Designing a minibinder against ribosomal protein uL24

The target was the bacterial large ribosomal subunit protein uL24, with this sequence: MNSMNIKKGDKVKVLSGKDKGKEGTVLRSFPQKQRVAVEKVNMIKKALRPTQQNPQGGISTMEAPIHVSNVMLVCPACKQATRVSKRVNDEGKKVRVCKKCGKDID

The binder started from this sequence: GIIVTLEENEGEYMAEIEDPNGEKVFHLSDSLDDILLEIKDELEEKGVDYADEVVEELAREIEYNPMVKIIIN

Structure prediction before any mutation:
Amino acid sequence: MNSMNIKKGDKVKVLSGKDKGKEGTVLRSFPQKQRVAVEKVNMIKKALRPTQQNPQGGISTMEAPIHVSNVMLVCPACKQATRVSKRVNDEGKKVRVCKKCGKDID
Amino acid sequence: GIIVTLEENEGEYMAEIEDPNGEKVFHLSDSLDDILLEIKDELEEKGVDYADEVVEELAREIEYNPMVKIIIN
Repeated sequence: MNSMNIKKGDKVKVLSGKDKGKEGTVLRSFPQKQRVAVEKVNMIKKALRPTQQNPQGGISTMEAPIHVSNVMLVCPACKQATRVSKRVNDEGKKVRVCKKCGKDID
Repeated sequence: GIIVTLEENEGEYMAEIEDPNGEKVFHLSDSLDDILLEIKDELEEKGVDYADEVVEELAREIEYNPMVKIIIN
């Protein structure tokens, strides 16, 4: 099963490459390829074909996906880049747990 | 060869097209029809004469699989 500990809406820190050290919010996630698009990270320009939704087309800027191995979750409680573990909460749901402070992230 | 991957998650699509040199191009959209047109354009630009057939296969498979991979040549 291709699961991923980074979800849409998480704050992450970029660990490598031209954007190393940047923090941003995950805008899109793609668990099968283990990639995320992170706000203002890995910006590219893209020529858009005219479509029904965007009949004008043109040139746009977008966040290209990066592999999750290049990011680390920033815990909302302790504000540190951290790995996560999983536990089952009182409602029977799996939640992510910060390995640095031990608090639930979800 | 050229490797085409299409992934769907929560109504959003990512296409990854890798050429034989290992260089990757990504396309993102919240519309299946739009991402398929982007894939077709990319494949035609790379000289794939049967891009329509590749896109039709991606369209069929993505209904049942969250990721579809097609290897060309």

All structures and binding effects here are model predictions, and experiments might show something different.

The first candidate combined E7K and L28I, and it ranked worse than the starting design. On the binder's first strand, E7 had rested against target F30, P31 and Q32 and hydrogen-bonded to the backbone of Q32 and K33. Binder L28, on the third strand, had met the target's hydrophobic F30, M62 and P65. The candidate could not be placed reliably, so its contacts were unknown. A positive charge near target K33 may have been unwelcome, or isoleucine may have fitted poorly. The start remained the working design.

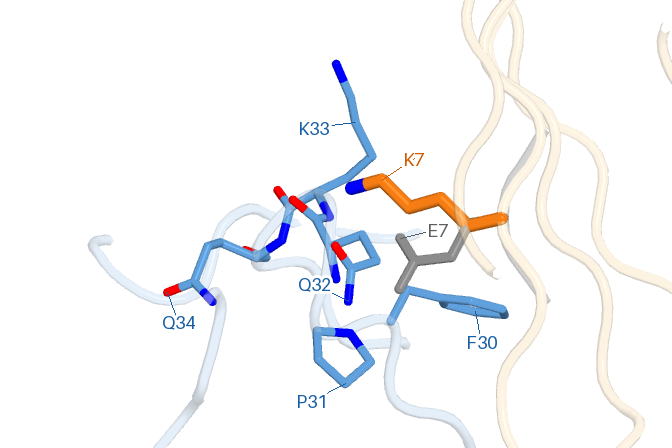
E7K laid onto the earlier pose, with the old side chain gray, the new one orange, and target F30, P31, Q32 and K33 blue. The close-ups each come from a single predicted structure, whose polar contacts are dashed; a bond that most other predictions lack is treated as absent in the text.

Next came E12W and Y13W on the second strand, a pair predicted to be neutral. Binder E12 had formed salt bridges with target K8 and R28. Tryptophan gave these up and lay against target R28 and F30, while binder position 13 only grazed F30 before and after. Binder T5 also lost its contact with target K33. The new aromatic contact may have roughly offset the losses, and the pair was not kept.

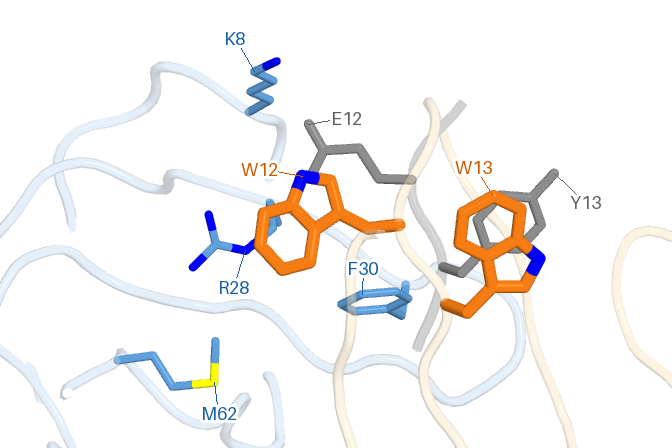
E12W and Y13W beside target K8, R28, F30 and M62.

With N9Q, M14F and D41E, predicted binding was weaker. Binder N9 had hydrogen-bonded to target S29, binder M14 had nestled among target F30, K33, R35 and P65, and D41, on the binder's first helix, had paired with target R49. No dependable pose emerged. Each substitution enlarged a side chain already in contact, so crowding was plausible at any of the three sites.

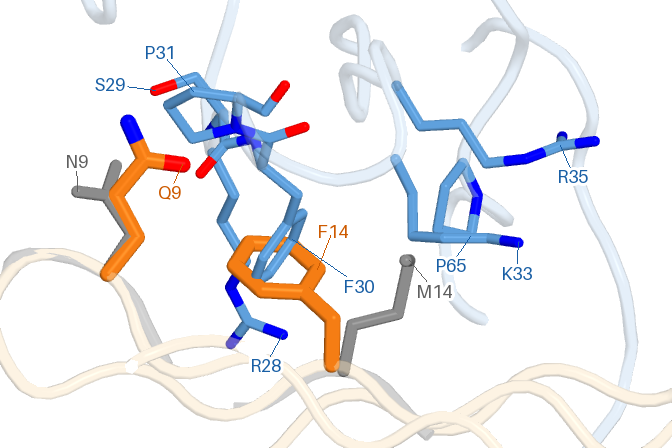
M14F and N9Q laid onto the earlier pose, near target S29, F30, P31, K33, R35 and P65.

A candidate carrying E12Y and D41Y was predicted to bind worse. The tyrosines removed the charges behind the salt bridges to target K8 and R28 at one site and R49 at the other. Its placement was uncertain, but losing two acids against such a basic surface was a likely cost.

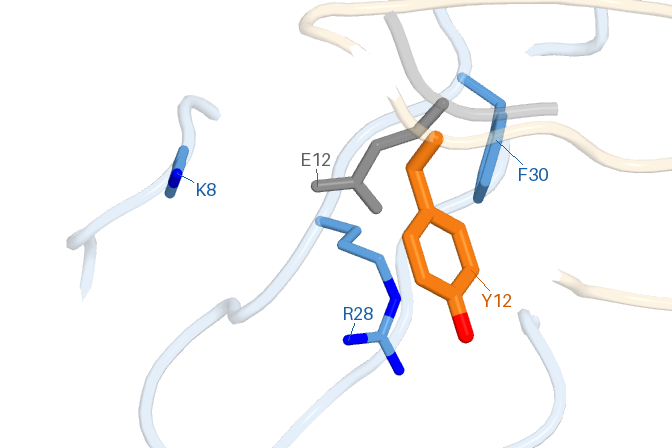
E12Y with target K8, R28 and F30.

K24G together with L28I ranked worse. Binder K24 had sat near the like charge of target R35, so removing it might have seemed helpful, yet the complex had no well-defined arrangement. Glycine can destabilize a strand, and isoleucine, branching nearer the backbone, may have suited the hydrophobic patch less well than leucine. Neither candidate containing L28I had isolated its effect.

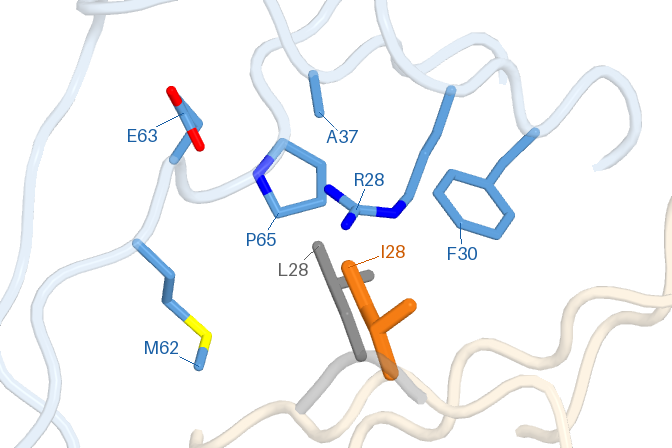
L28I among target F30, A37, M62 and P65.

The pairing of E7Q and D41Y was expected to reduce affinity. Glutamine kept the length of binder E7 but not its charge, perhaps weakening the hydrogen bonds to the target backbone, and tyrosine could not form a salt bridge to target R49. Without a trustworthy pose, both explanations stayed open.

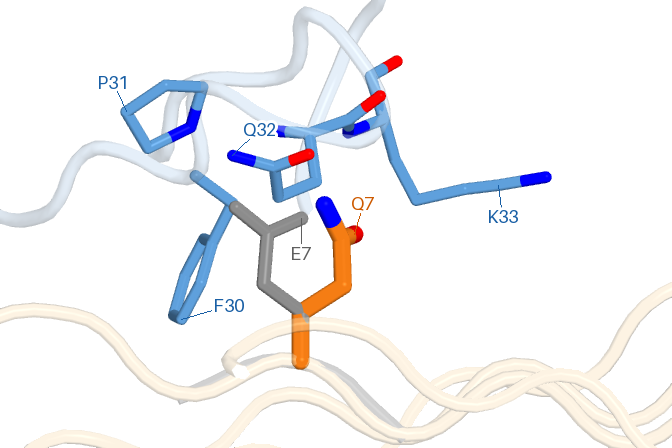
E7Q laid onto the earlier pose, beside target F30, P31, Q32 and K33.

Then came E12D alone, and it ranked far better. Aspartate preserved the salt bridges to target K8 and R28, still lay against R28, and added contact with target F30. Being a methylene shorter, it may have let the strand sit more snugly while holding the same charge on a less flexible side chain. This candidate became the working design.

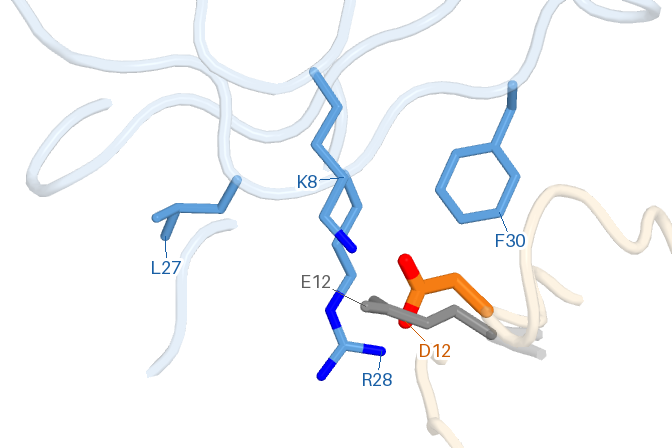
E12D with target K8, L27, R28 and F30.

On that background, E7T, M14L and F26V made predicted binding far weaker. Binder E7 had gripped the target loop at Q32 and K33, while binder M14 and F26 had both leaned on target R35 and P65. The candidate's position could not be resolved. All three replacements were shorter and branched, and they may have failed to reach those partners.

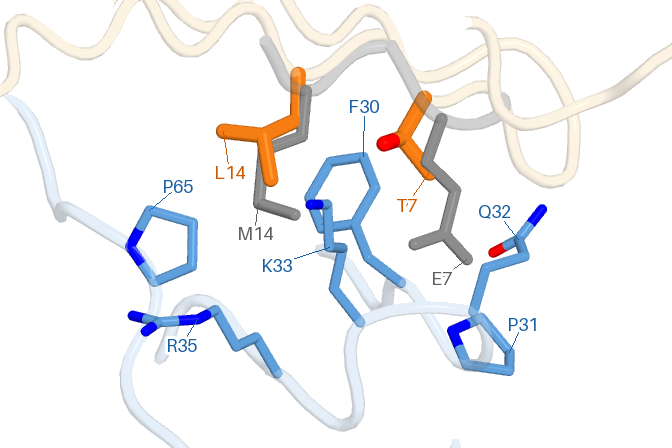
E7T and M14L near target F30, Q32, K33, R35 and P65.

E16S with M67E was predicted to be strongly deleterious. Binder E16 had made a salt bridge to target K33, and M67, on the binder's fourth strand, had lain against target Q32 and K33. No reliable structure showed what followed. Serine could not keep the salt bridge, and glutamate may have been a poor substitute for methionine's nonpolar surface, even beside a lysine.

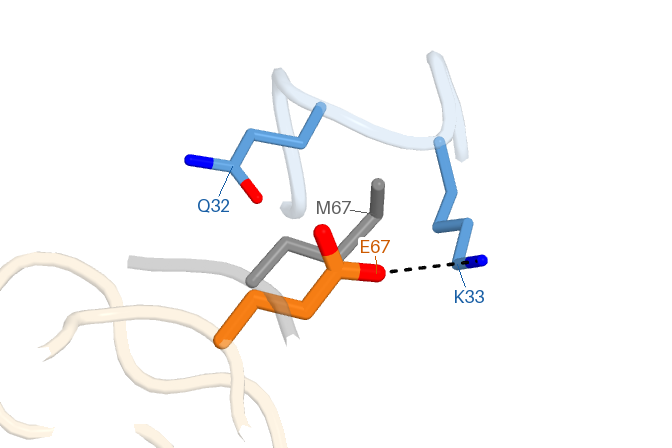
M67E next to target Q32 and K33.

The single substitution N9T ranked far worse. Binder N9 had hydrogen-bonded to both the side chain and the backbone of target S29 and touched P31. The new pose was uncertain, but threonine, shorter and lacking the amide, probably could not reproduce those bonds.

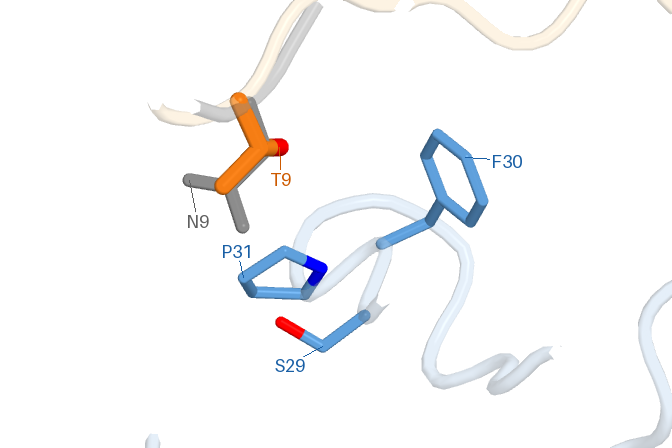
N9T beside target S29, F30 and P31.

E7Y, also on its own, was predicted to bind far worse. A bulky ring replaced the carboxylate at the position that had bonded to the backbone of target Q32 and K33. No convincing pose was found, but the result suggested that this loop needed glutamate's hydrogen bonding, or had no room for tyrosine.

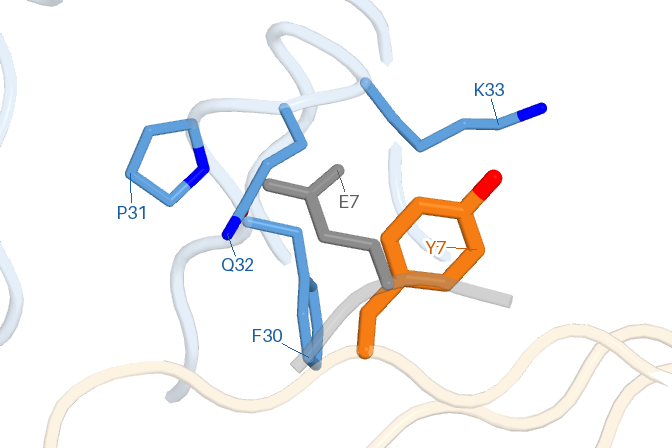
E7Y beside target F30, P31, Q32 and K33.

The combination of E38D and E57R was expected to enhance affinity. On the binder's first helix, E38 had lain against target K46 and formed a salt bridge with it, whereas D38 bridged to both K46 and R49 of the target. Position 57, on the binder's second helix, made no lasting contact in either form. The added bridge was the likelier explanation, although the substitutions were never separated. Both entered the working design.

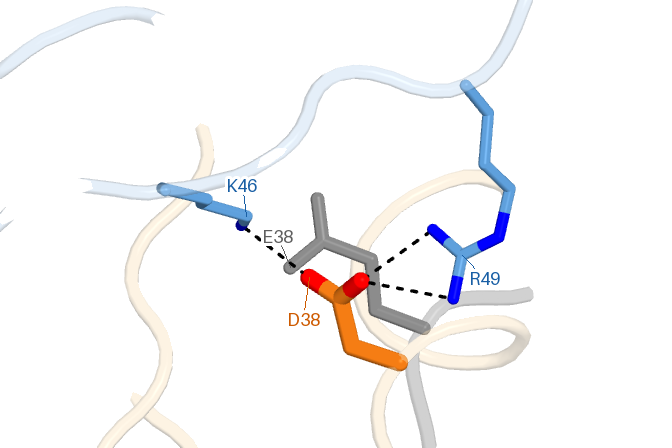
E38D with target K46 and R49.

D33Y and D34E, on the first helix, ranked worse than this new working design. Binder D34 had only brushed target R49, and E34 reached it to form a salt bridge, while position 33 had no persistent target contact. Elsewhere, the backbone hydrogen bond between binder S29 and target R28 disappeared. Target R49 already had binder D38 and D41 as partners, so another acid may have added too little to cover the loss.

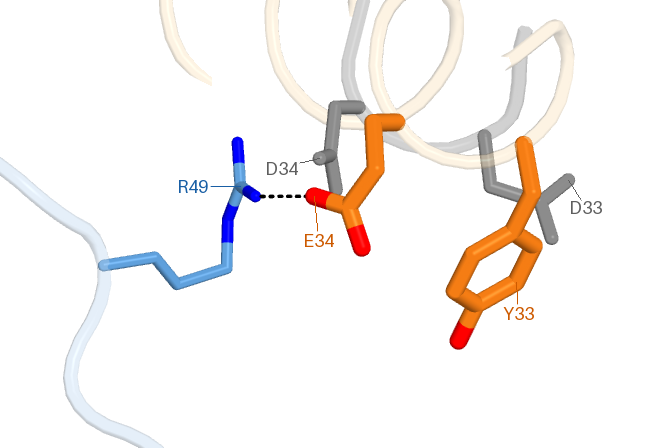
D34E and D33Y with target R49.

For D12M, L28Y and S29D, predicted binding was much weaker. Methionine removed the acid that had paired with target K8 and R28. Tyrosine brought a larger ring to the patch of target F30, M62 and P65, and aspartate replaced the binder serine that had shared a backbone hydrogen bond with target R28. With the docking uncertain, any of these could have contributed.

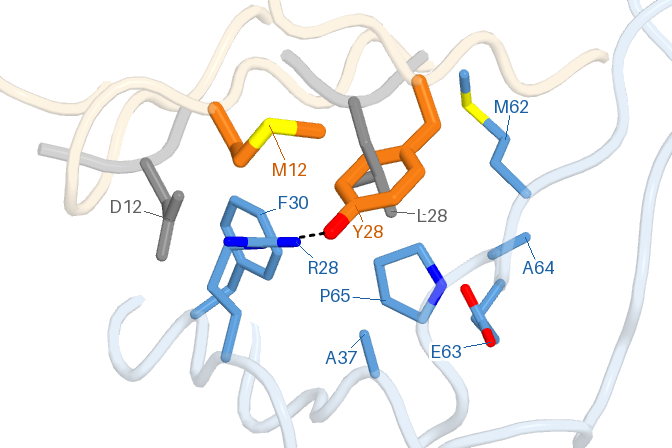
L28Y and D12M near target R28, F30, M62 and P65.

A candidate with D12I, K24Y and L28E ranked far worse. It too lacked a settled pose. Removing the like charge near target R35 may have counted for little against losing the salt bridges of binder D12 and putting a carboxylate where leucine had met a hydrophobic surface.

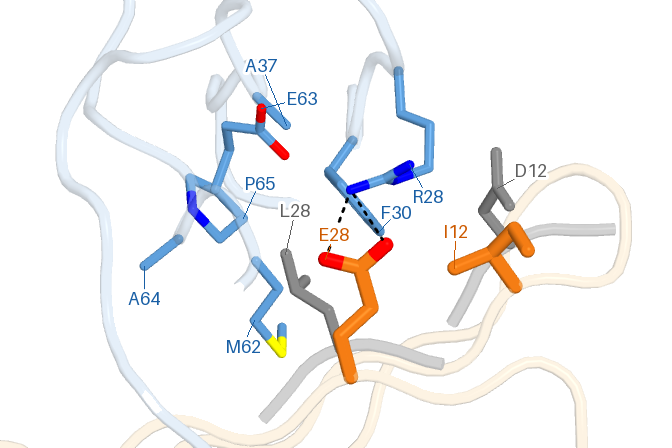
L28E and D12I near target R28, F30, M62 and P65.

E23K, K40R and E44R left predicted binding about the same. None of these binder positions held a stable contact with the target before or after, although a backbone hydrogen bond between binder L28 and target K46 was lost. Extra positive charge seemed tolerable at these sites, and the working design stayed as it was.

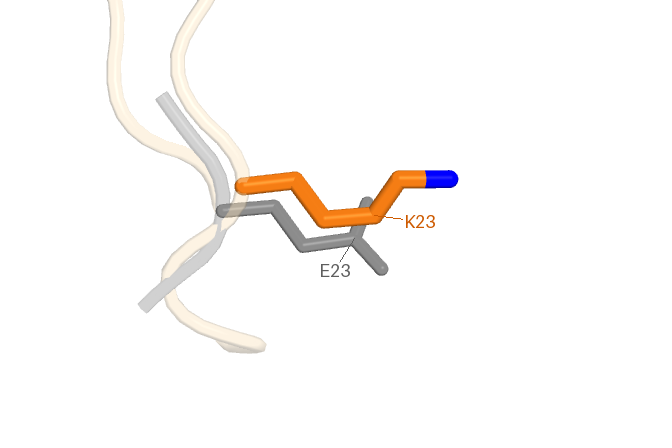
E23K, with no target residue close enough to draw.

The set of E23R, K46R and K69E was predicted to bind better. These binder positions, on the third strand, first helix and fourth strand, had no consistent contact with the target in either form, and the backbone hydrogen bond between binder L28 and target K46 again vanished. The contacts did not explain the gain. All three substitutions were carried forward.

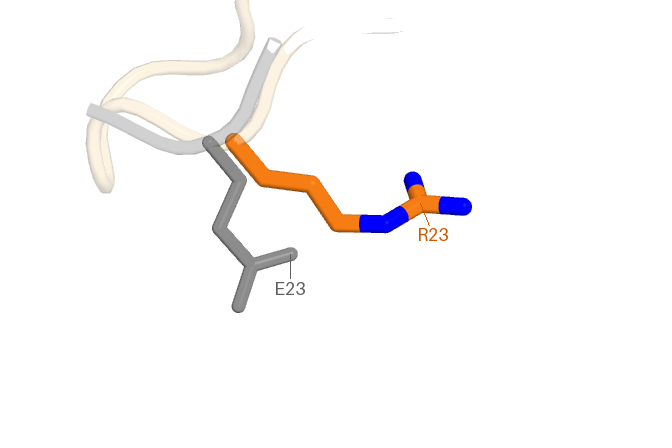
E23R, with no target residue near enough to be shown.

That candidate was the best overall. With E12D, E23R, E38D, K46R, E57R and K69E, it ranked far better than the start, and its interface was predicted with confidence.

Its sequence was: GIIVTLEENEGDYMAEIEDPNGRKVFHLSDSLDDILLDIKDELEERGVDYADEVVERLAREIEYNPMVEIIIN

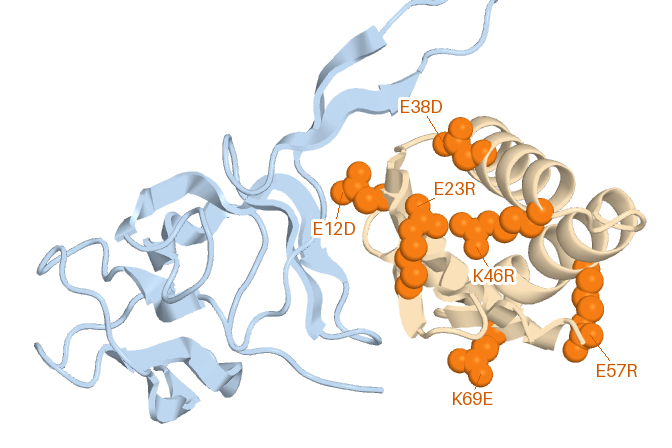
The final complex, with the target pale blue, the binder pale orange, and side chains that differ from the start as orange spheres.

So what did this target want from a binder? The predictions favored well-placed acids facing its basic side chains. The clearest case was aspartate at binder position 12, which in the final model paired with target K8 and lay against R28 and F30. Binder E16 paired with target K33, binder D38 with target K46 and R49, and binder D41 with that same arginine. Along the target stretch from S29 to K33, the predictions favored the hydrogen bonds of binder E7 and N9, where a single substitution at either site was very costly.

They also favored keeping the binder's nonpolar M14, F26 and L28 over the surface around target F30, R35 and P65, and binder M67 against target Q32 and K33, though that evidence came only from combined substitutions. The things to avoid were replacing binder E7 or N9, stripping away paired acids, and reshaping or charging those nonpolar side chains. Neither a larger ring nor an extra salt bridge guaranteed stronger predicted binding, and the largest gain came from keeping a charge and shortening the side chain that carried it.